Target, the uncharacterized protein YkzF of Bacillus subtilis: MRMSLIGERFTEEEQKLLLNILINHEYAIELLSSEINDIETGTKNVDGTTYKKLVTLYDRFRFEN

Starting antibody Fv: VH: QVQLVQSGAEVKKPGASVKVSCKAFGYTFRAATIHWVRQAPGQGLEWVGWITTVTGEIRYAQKFQGRVTMTRDTSISTAYMELSRLRSDDTAVYYCARVDYSTPGSAAKYWGQGTMVTVSS VL: DIQMTQSPSSVSASVGDRVTIACQASQSISSYLNWYQQRPGKAPQLLIYKASNLESGVPSRFSGSGSGTDFTLTINSLQPEDFATYYCQQTYSATFTFGGGTKLEIK

The site was a largely helical surface of YkzF, where the hydrophobic Ile36, Val55, Tyr58 and Phe63 lay among the charged Glu40, Asp59 and Arg62. Numbering is sequential along each chain; antibody residues are marked heavy or light, and unmarked residues belong to the target. At the start, heavy Tyr101 of CDR-H3 rested against Ile36, Val55 and Tyr58, heavy Arg30 of CDR-H1 paired with Glu40, and the CDR-L3 backbone hydrogen-bonded to Arg62. All structures and outcomes here were predicted by computation, and none was measured in an experiment. Each design was made from the best one so far, called the template.

The first design, heavy T33R/light T91D, was predicted to be beneficial. Heavy Thr33 in CDR-H1 had only leaned on Phe63; arginine kept that contact and added a salt bridge to Asp59, which lost its hydrogen bond from heavy Thr55. Light Asp91 in CDR-L3 retained the backbone hydrogen bond to Arg62 and added a salt bridge to it. Two neighbouring, opposite target charges thus each gained a partner, a plausible source of the gain, and both mutations entered the template.

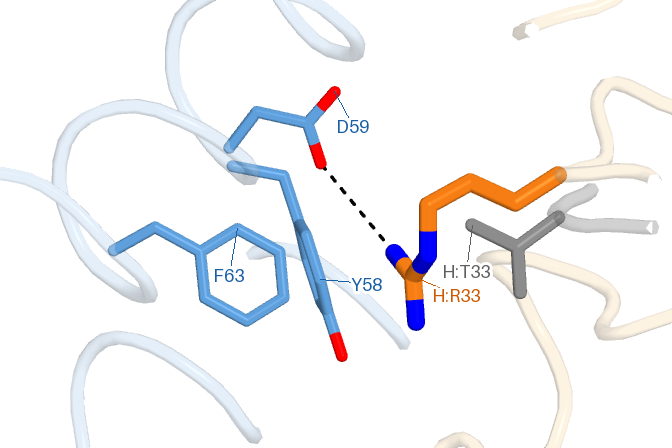
Heavy T33R beside Tyr58, Asp59 and Phe63, with the old side chain gray, the new one orange and target residues blue. The close-ups each come from a single predicted structure, whose polar contacts are dashed; a bond that most other predictions lack is treated as absent in the text.

Heavy F29S/S102N was predicted to be neutral and was not kept. Heavy residue 29 only grazed Tyr51, whether as phenylalanine or serine. In CDR-H3, heavy Asn102 reproduced the serine's hydrogen bonds to Ser33 and Glu40 while losing contact with Ile36, so one small polar residue largely stood in for another.

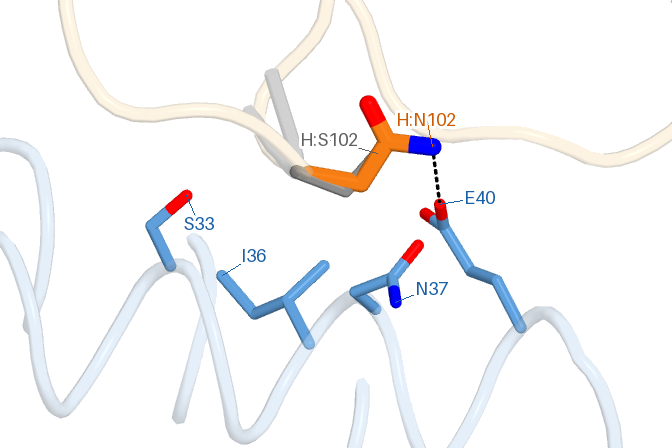
Heavy S102N with Ser33, Ile36, Asn37 and Glu40.

With heavy F29Y, the modelled interaction became slightly stronger, and the tyrosine was carried forward. The ring now brushed Glu40 as well as Tyr51, while heavy Ala31 lost its packing against Val55. These marginal changes did not clearly explain the gain.

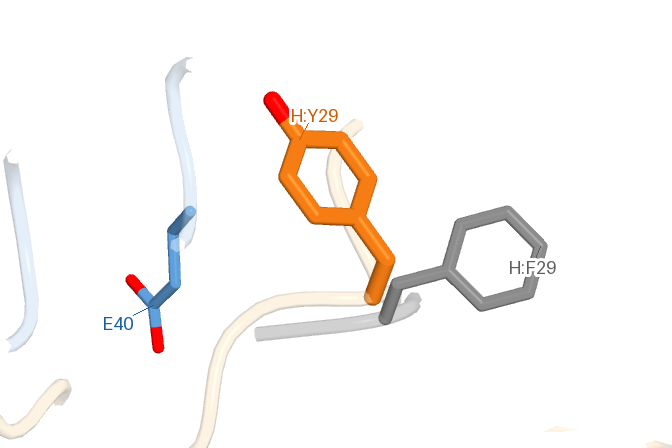
Heavy F29Y near Glu40.

Heavy R33L/T52N with light D91S came out behind in the prediction. Heavy Leu33 still lay against Phe63 and light Ser91 kept the backbone bond to Arg62, but both salt bridges were gone. Heavy Asn52 in CDR-H2 hydrogen-bonded to Asp59, which the threonine had scarcely reached, yet this apparently could not replace the ion pairs.

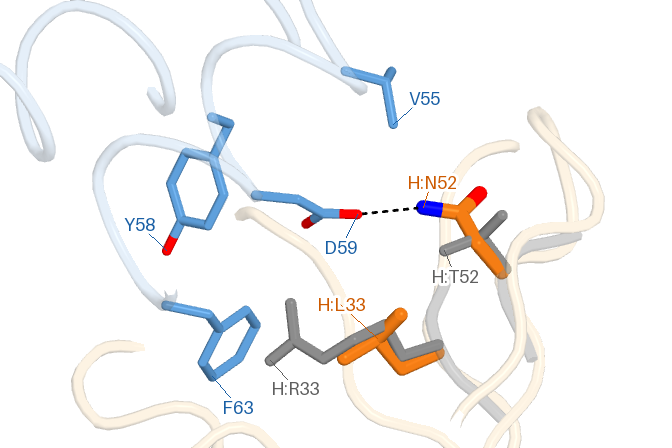
Heavy R33L/T52N with Val55, Tyr58, Asp59 and Phe63.

Light A94S left the prediction about level and the template unchanged. Serine met Phe63 as alanine had at this CDR-L3 position, and its hydroxyl found no target partner.

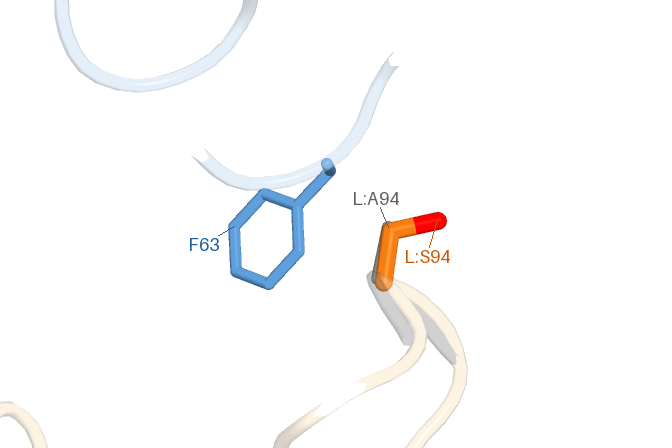
Light A94S beside Phe63.

Heavy Y29F/R33Y with light A94S was predicted to be harmless, but no improvement, and was set aside. Heavy Tyr33 kept the Phe63 contact and replaced the salt bridge to Asp59 with a hydrogen bond. Heavy Phe29 settled against Glu40, and light Ser94 now bonded to Asn65. Tyrosine may have served both of the arginine's partners adequately, although the other mutations could have masked a loss.

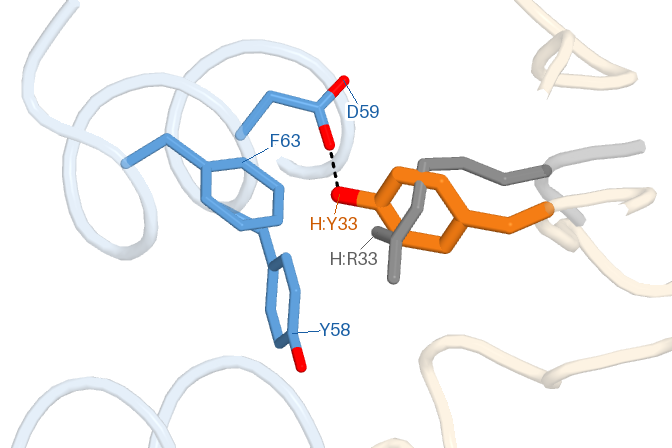
Heavy R33Y with Tyr58, Asp59 and Phe63.

The modelled interaction weakened with heavy Y101V/G105D. Heavy Tyr101 had spanned Ile36, Val55, Tyr58 and Asp59, hydrogen-bonding to Asp59 and, through its backbone, to Ser33. Valine reached only Tyr58. Heavy residue 105 made no lasting contact before or after, which pointed to the missing ring as the likelier cause.

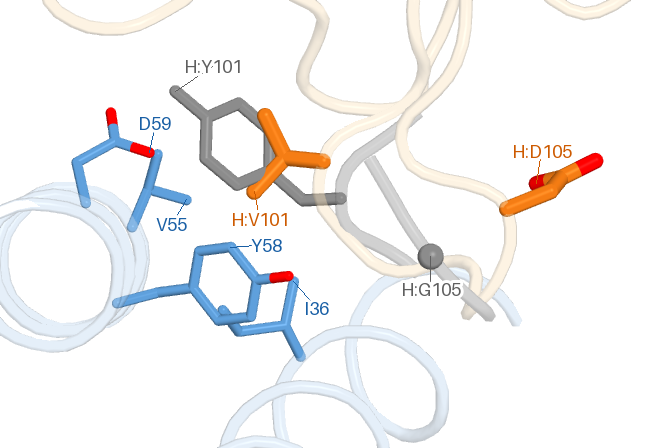
Heavy Y101V/G105D with Ile36, Val55, Tyr58 and Asp59.

Heavy R33I/K109R with light D91S was predicted to be deleterious. Like leucine, heavy Ile33 covered Phe63 but offered Asp59 nothing, and light Ser91 again gave up the ion pair with Arg62. Heavy residue 109 had no steady hold on the target in either form. The lost salt bridges were the probable cost, though their shares could not be separated.

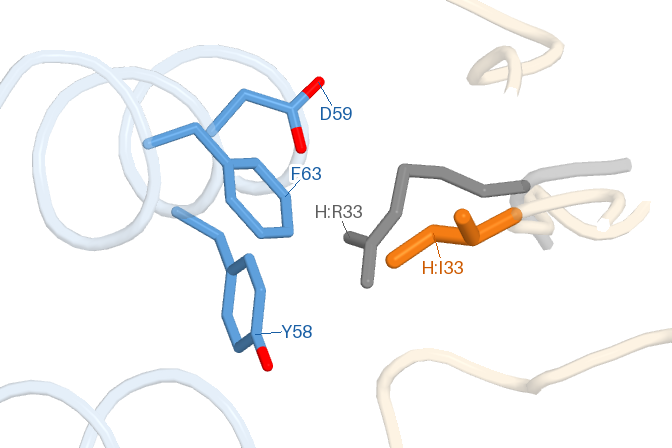
Heavy R33I beside Tyr58, Asp59 and Phe63.

Heavy T52V/T103H/S106D came out ahead in the prediction and became the template. Heavy Ser106 in CDR-H3 had hydrogen-bonded to Arg62, and aspartate turned this into a salt bridge, while light Asp91 now held Arg62 only through its backbone. Heavy Val52 and heavy His103 stayed at the fringe, like their predecessors, but heavy Pro104 came to rest on Glu30 and Ser33. The new ion pair and the seating of the loop may both have contributed; no mutation was tested alone.

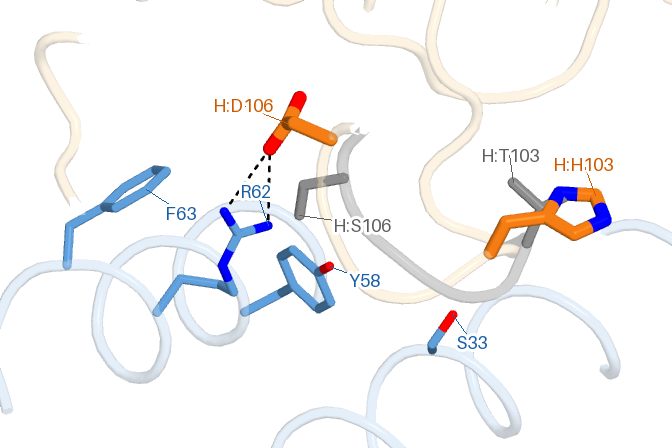
Heavy T103H/S106D with Ser33, Tyr58, Arg62 and Phe63.

On its own, light D91Q was predicted to be harmful. The backbone bond to Arg62 survived, so the direct contact did not explain the result, but heavy Pro104 lifted away from Glu30 and Ser33. A short acidic side chain may have helped by attracting Arg62 or by supporting the adjacent CDR-H3.

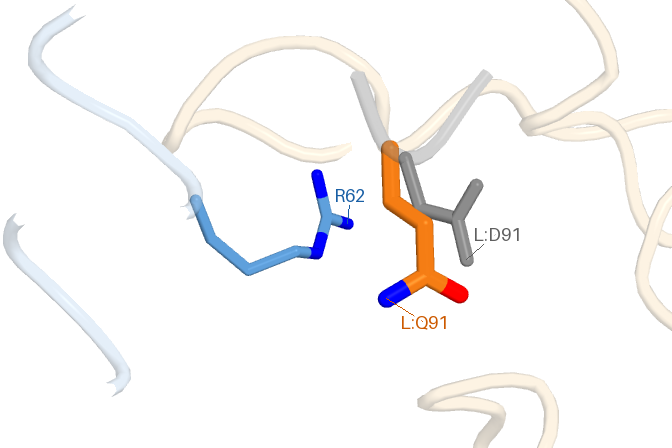
Light D91Q near Arg62.

Heavy R30K/D106E with light S30H made the modelled interaction much weaker. Heavy Arg30 had bonded to Asn37 and paired with Glu40, whereas lysine merely lay against Tyr51. Heavy Glu106 lost the salt bridge to Arg62 and, although it reached Tyr58 and Phe63, brought its charge close to Asp59. Light His30 dropped the serine's hydrogen bond to Glu26. Both heavy mutations conserved charge, yet neither conserved its ion pair, suggesting that length and shape mattered too.

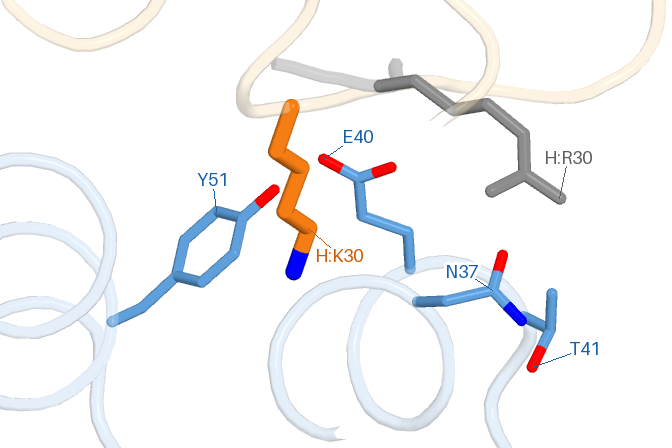
Heavy R30K with Asn37, Glu40, Thr41 and Tyr51.

The prediction put heavy Y101F/S102N with light A94Y behind the template. Heavy Phe101 preserved the ring's packing but had no hydroxyl for Asp59. Heavy Asn102 gained a hydrogen bond to Asn37 as heavy Arg30 lost its own, and light Tyr94 extended beyond Phe63 to bond with Glu64. The missing hydroxyl was a plausible cause, though not an isolated one.

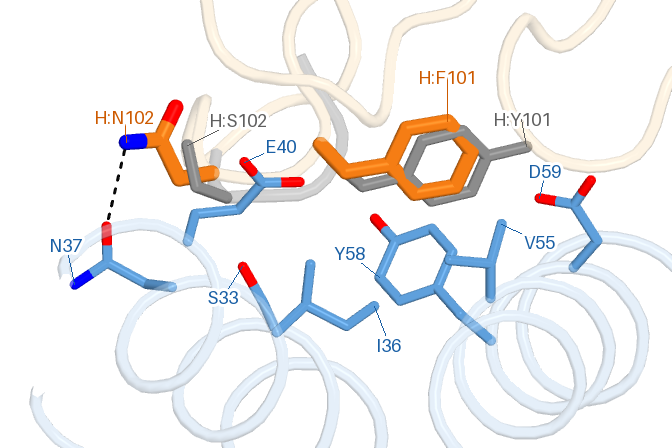
Heavy Y101F/S102N with Ser33, Ile36, Asn37, Val55, Tyr58 and Asp59.

Heavy T55V/G105W with light D91E was predicted to be deleterious. Heavy Val55 firmed up a faint contact with Lys52, and light Glu91 formed a salt bridge to Arg62. Heavy Trp105 reached Glu26 but lost the glycine's backbone bond to Tyr58, and heavy Tyr101 no longer pressed against Asp59. Bulk in place of glycine may have disturbed the loop more than the added contacts repaid.

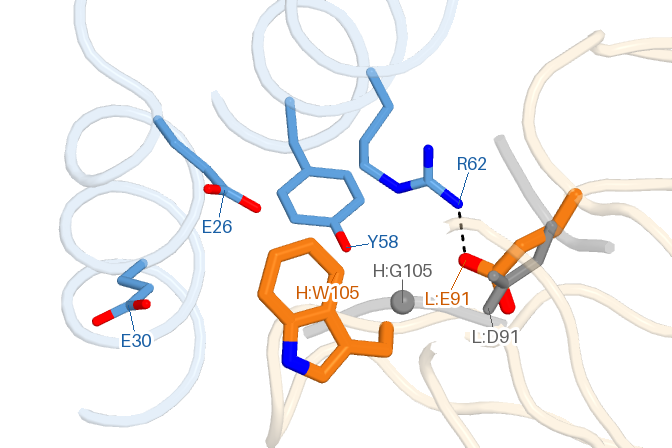
Heavy G105W and light D91E with Glu26, Glu30, Tyr58 and Arg62.

Heavy Y29R/A31I fell far behind in the prediction. Heavy Arg29 hardly reached Glu40, where the tyrosine had packed, and heavy Ile31 lost the alanine's backbone bonds to Glu40 and Tyr51. Between them, heavy Arg30 left Asn37 and Glu40 for Ile39, Val46 and Tyr51. CDR-H1 seemed to have shifted, perhaps because a branched side chain could not sit as close as alanine.

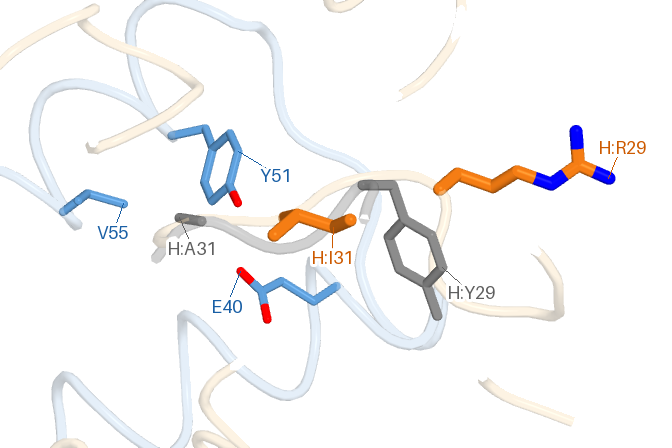
Heavy Y29R/A31I with Glu40, Tyr51 and Val55.

Heavy R33E/S102G was predicted to be severely harmful. The complex could not be placed reliably, so no new contacts could be read. In the template's arrangement, glutamate would have faced the like charge of Asp59, while glycine would have removed a side chain lying on Asn37 and possibly loosened CDR-H3.

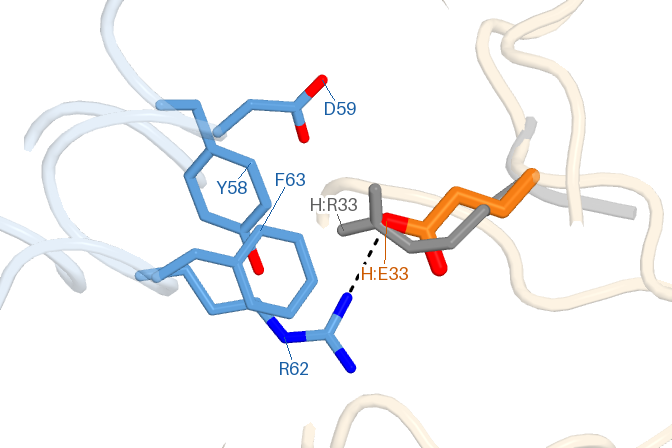
Heavy R33E with Tyr58, Asp59, Arg62 and Phe63.

Heavy Y101V alone weakened the modelled interaction. Valine again touched only Tyr58, giving up Ser33, Ile36, Val55 and Asp59, and heavy Pro104 lost its packing as well. This design isolated the value of the tyrosine: a short hydrophobic side chain apparently could not span the same surface.

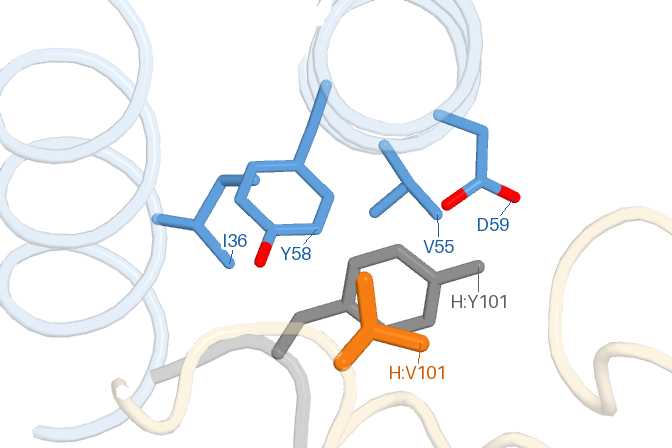
Heavy Y101V with Ile36, Val55, Tyr58 and Asp59.

With heavy R33K, the design came out behind in the prediction. Lysine kept the Asp59 salt bridge and the Phe63 contact, and even avoided the arginine's close approach to Arg62. The cost seemed to lie elsewhere, as heavy Arg30 lost Asn37 and Glu40 and heavy Asp106 drew near Asp59. Arginine may therefore have helped to set the orientation of the whole interface.

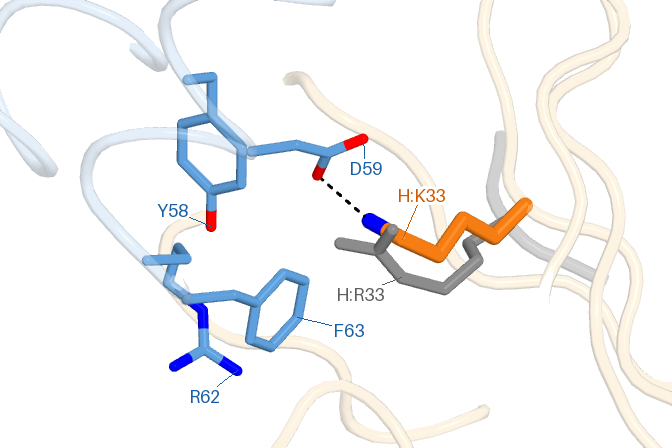
Heavy R33K beside Tyr58, Asp59, Arg62 and Phe63.

Heavy V54I/P104I was predicted to be strongly deleterious. Heavy Ile54 in CDR-H2 extended its packing from Val55 to Tyr51 and Lys52, while heavy Ile104 kept Glu30 but lost Ser33. Heavy Arg30 again parted from Asn37 and Glu40. Either the extra bulk or the loss of proline's rigidity could have displaced it.

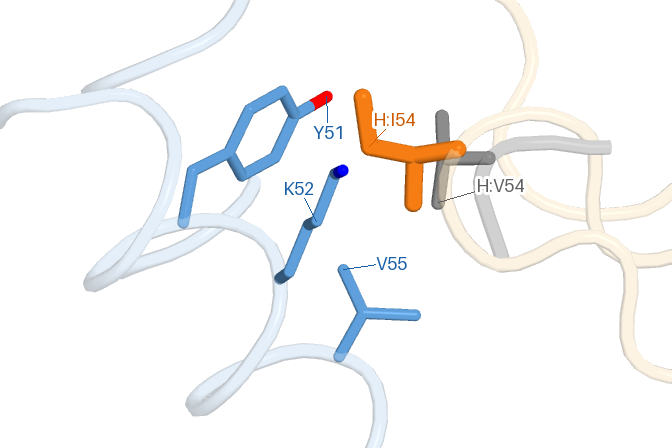
Heavy V54I with Tyr51, Lys52 and Val55.

The best design overall carried heavy F29Y/T33R/T52V/T103H/S106D and light T91D. It stood far ahead of the starting antibody in the prediction, although its interface was modelled with only moderate confidence.

Its sequence: VH: QVQLVQSGAEVKKPGASVKVSCKAFGYTYRAARIHWVRQAPGQGLEWVGWIVTVTGEIRYAQKFQGRVTMTRDTSISTAYMELSRLRSDDTAVYYCARVDYSHPGDAAKYWGQGTMVTVSS VL: DIQMTQSPSSVSASVGDRVTIACQASQSISSYLNWYQQRPGKAPQLLIYKASNLESGVPSRFSGSGSGTDFTLTINSLQPEDFATYYCQQDYSATFTFGGGTKLEIK

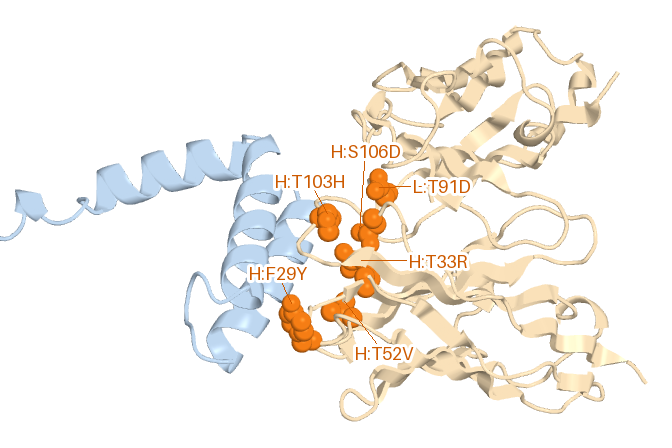
The final complex, with the target pale blue, the antibody pale orange and side chains that differ from the start as orange spheres.

For this surface of YkzF, the predictions favored closely matched charges around one aromatic anchor. The anchor was heavy Tyr101, with its ring across Ile36, Val55 and Tyr58 and a hydrogen bond to Asp59. Arginine was preferred at heavy 33 for Asp59 and Phe63, with tyrosine a possible alternative, and at heavy 30 for Asn37 and Glu40. Aspartates at heavy 106 and light 91 best suited Arg62. Heavy Ala31, heavy Pro104 and heavy Gly105 appeared to keep their loops close to the target, though they were changed only in combination, while light 94 tolerated serine.

The predictions disfavored aliphatic or acidic residues at heavy 33, a smaller side chain at heavy 101, and bulk where the backbone met the target. Even swaps that conserved charge carried a risk, and added packing did not pay in designs that lost the established polar contacts.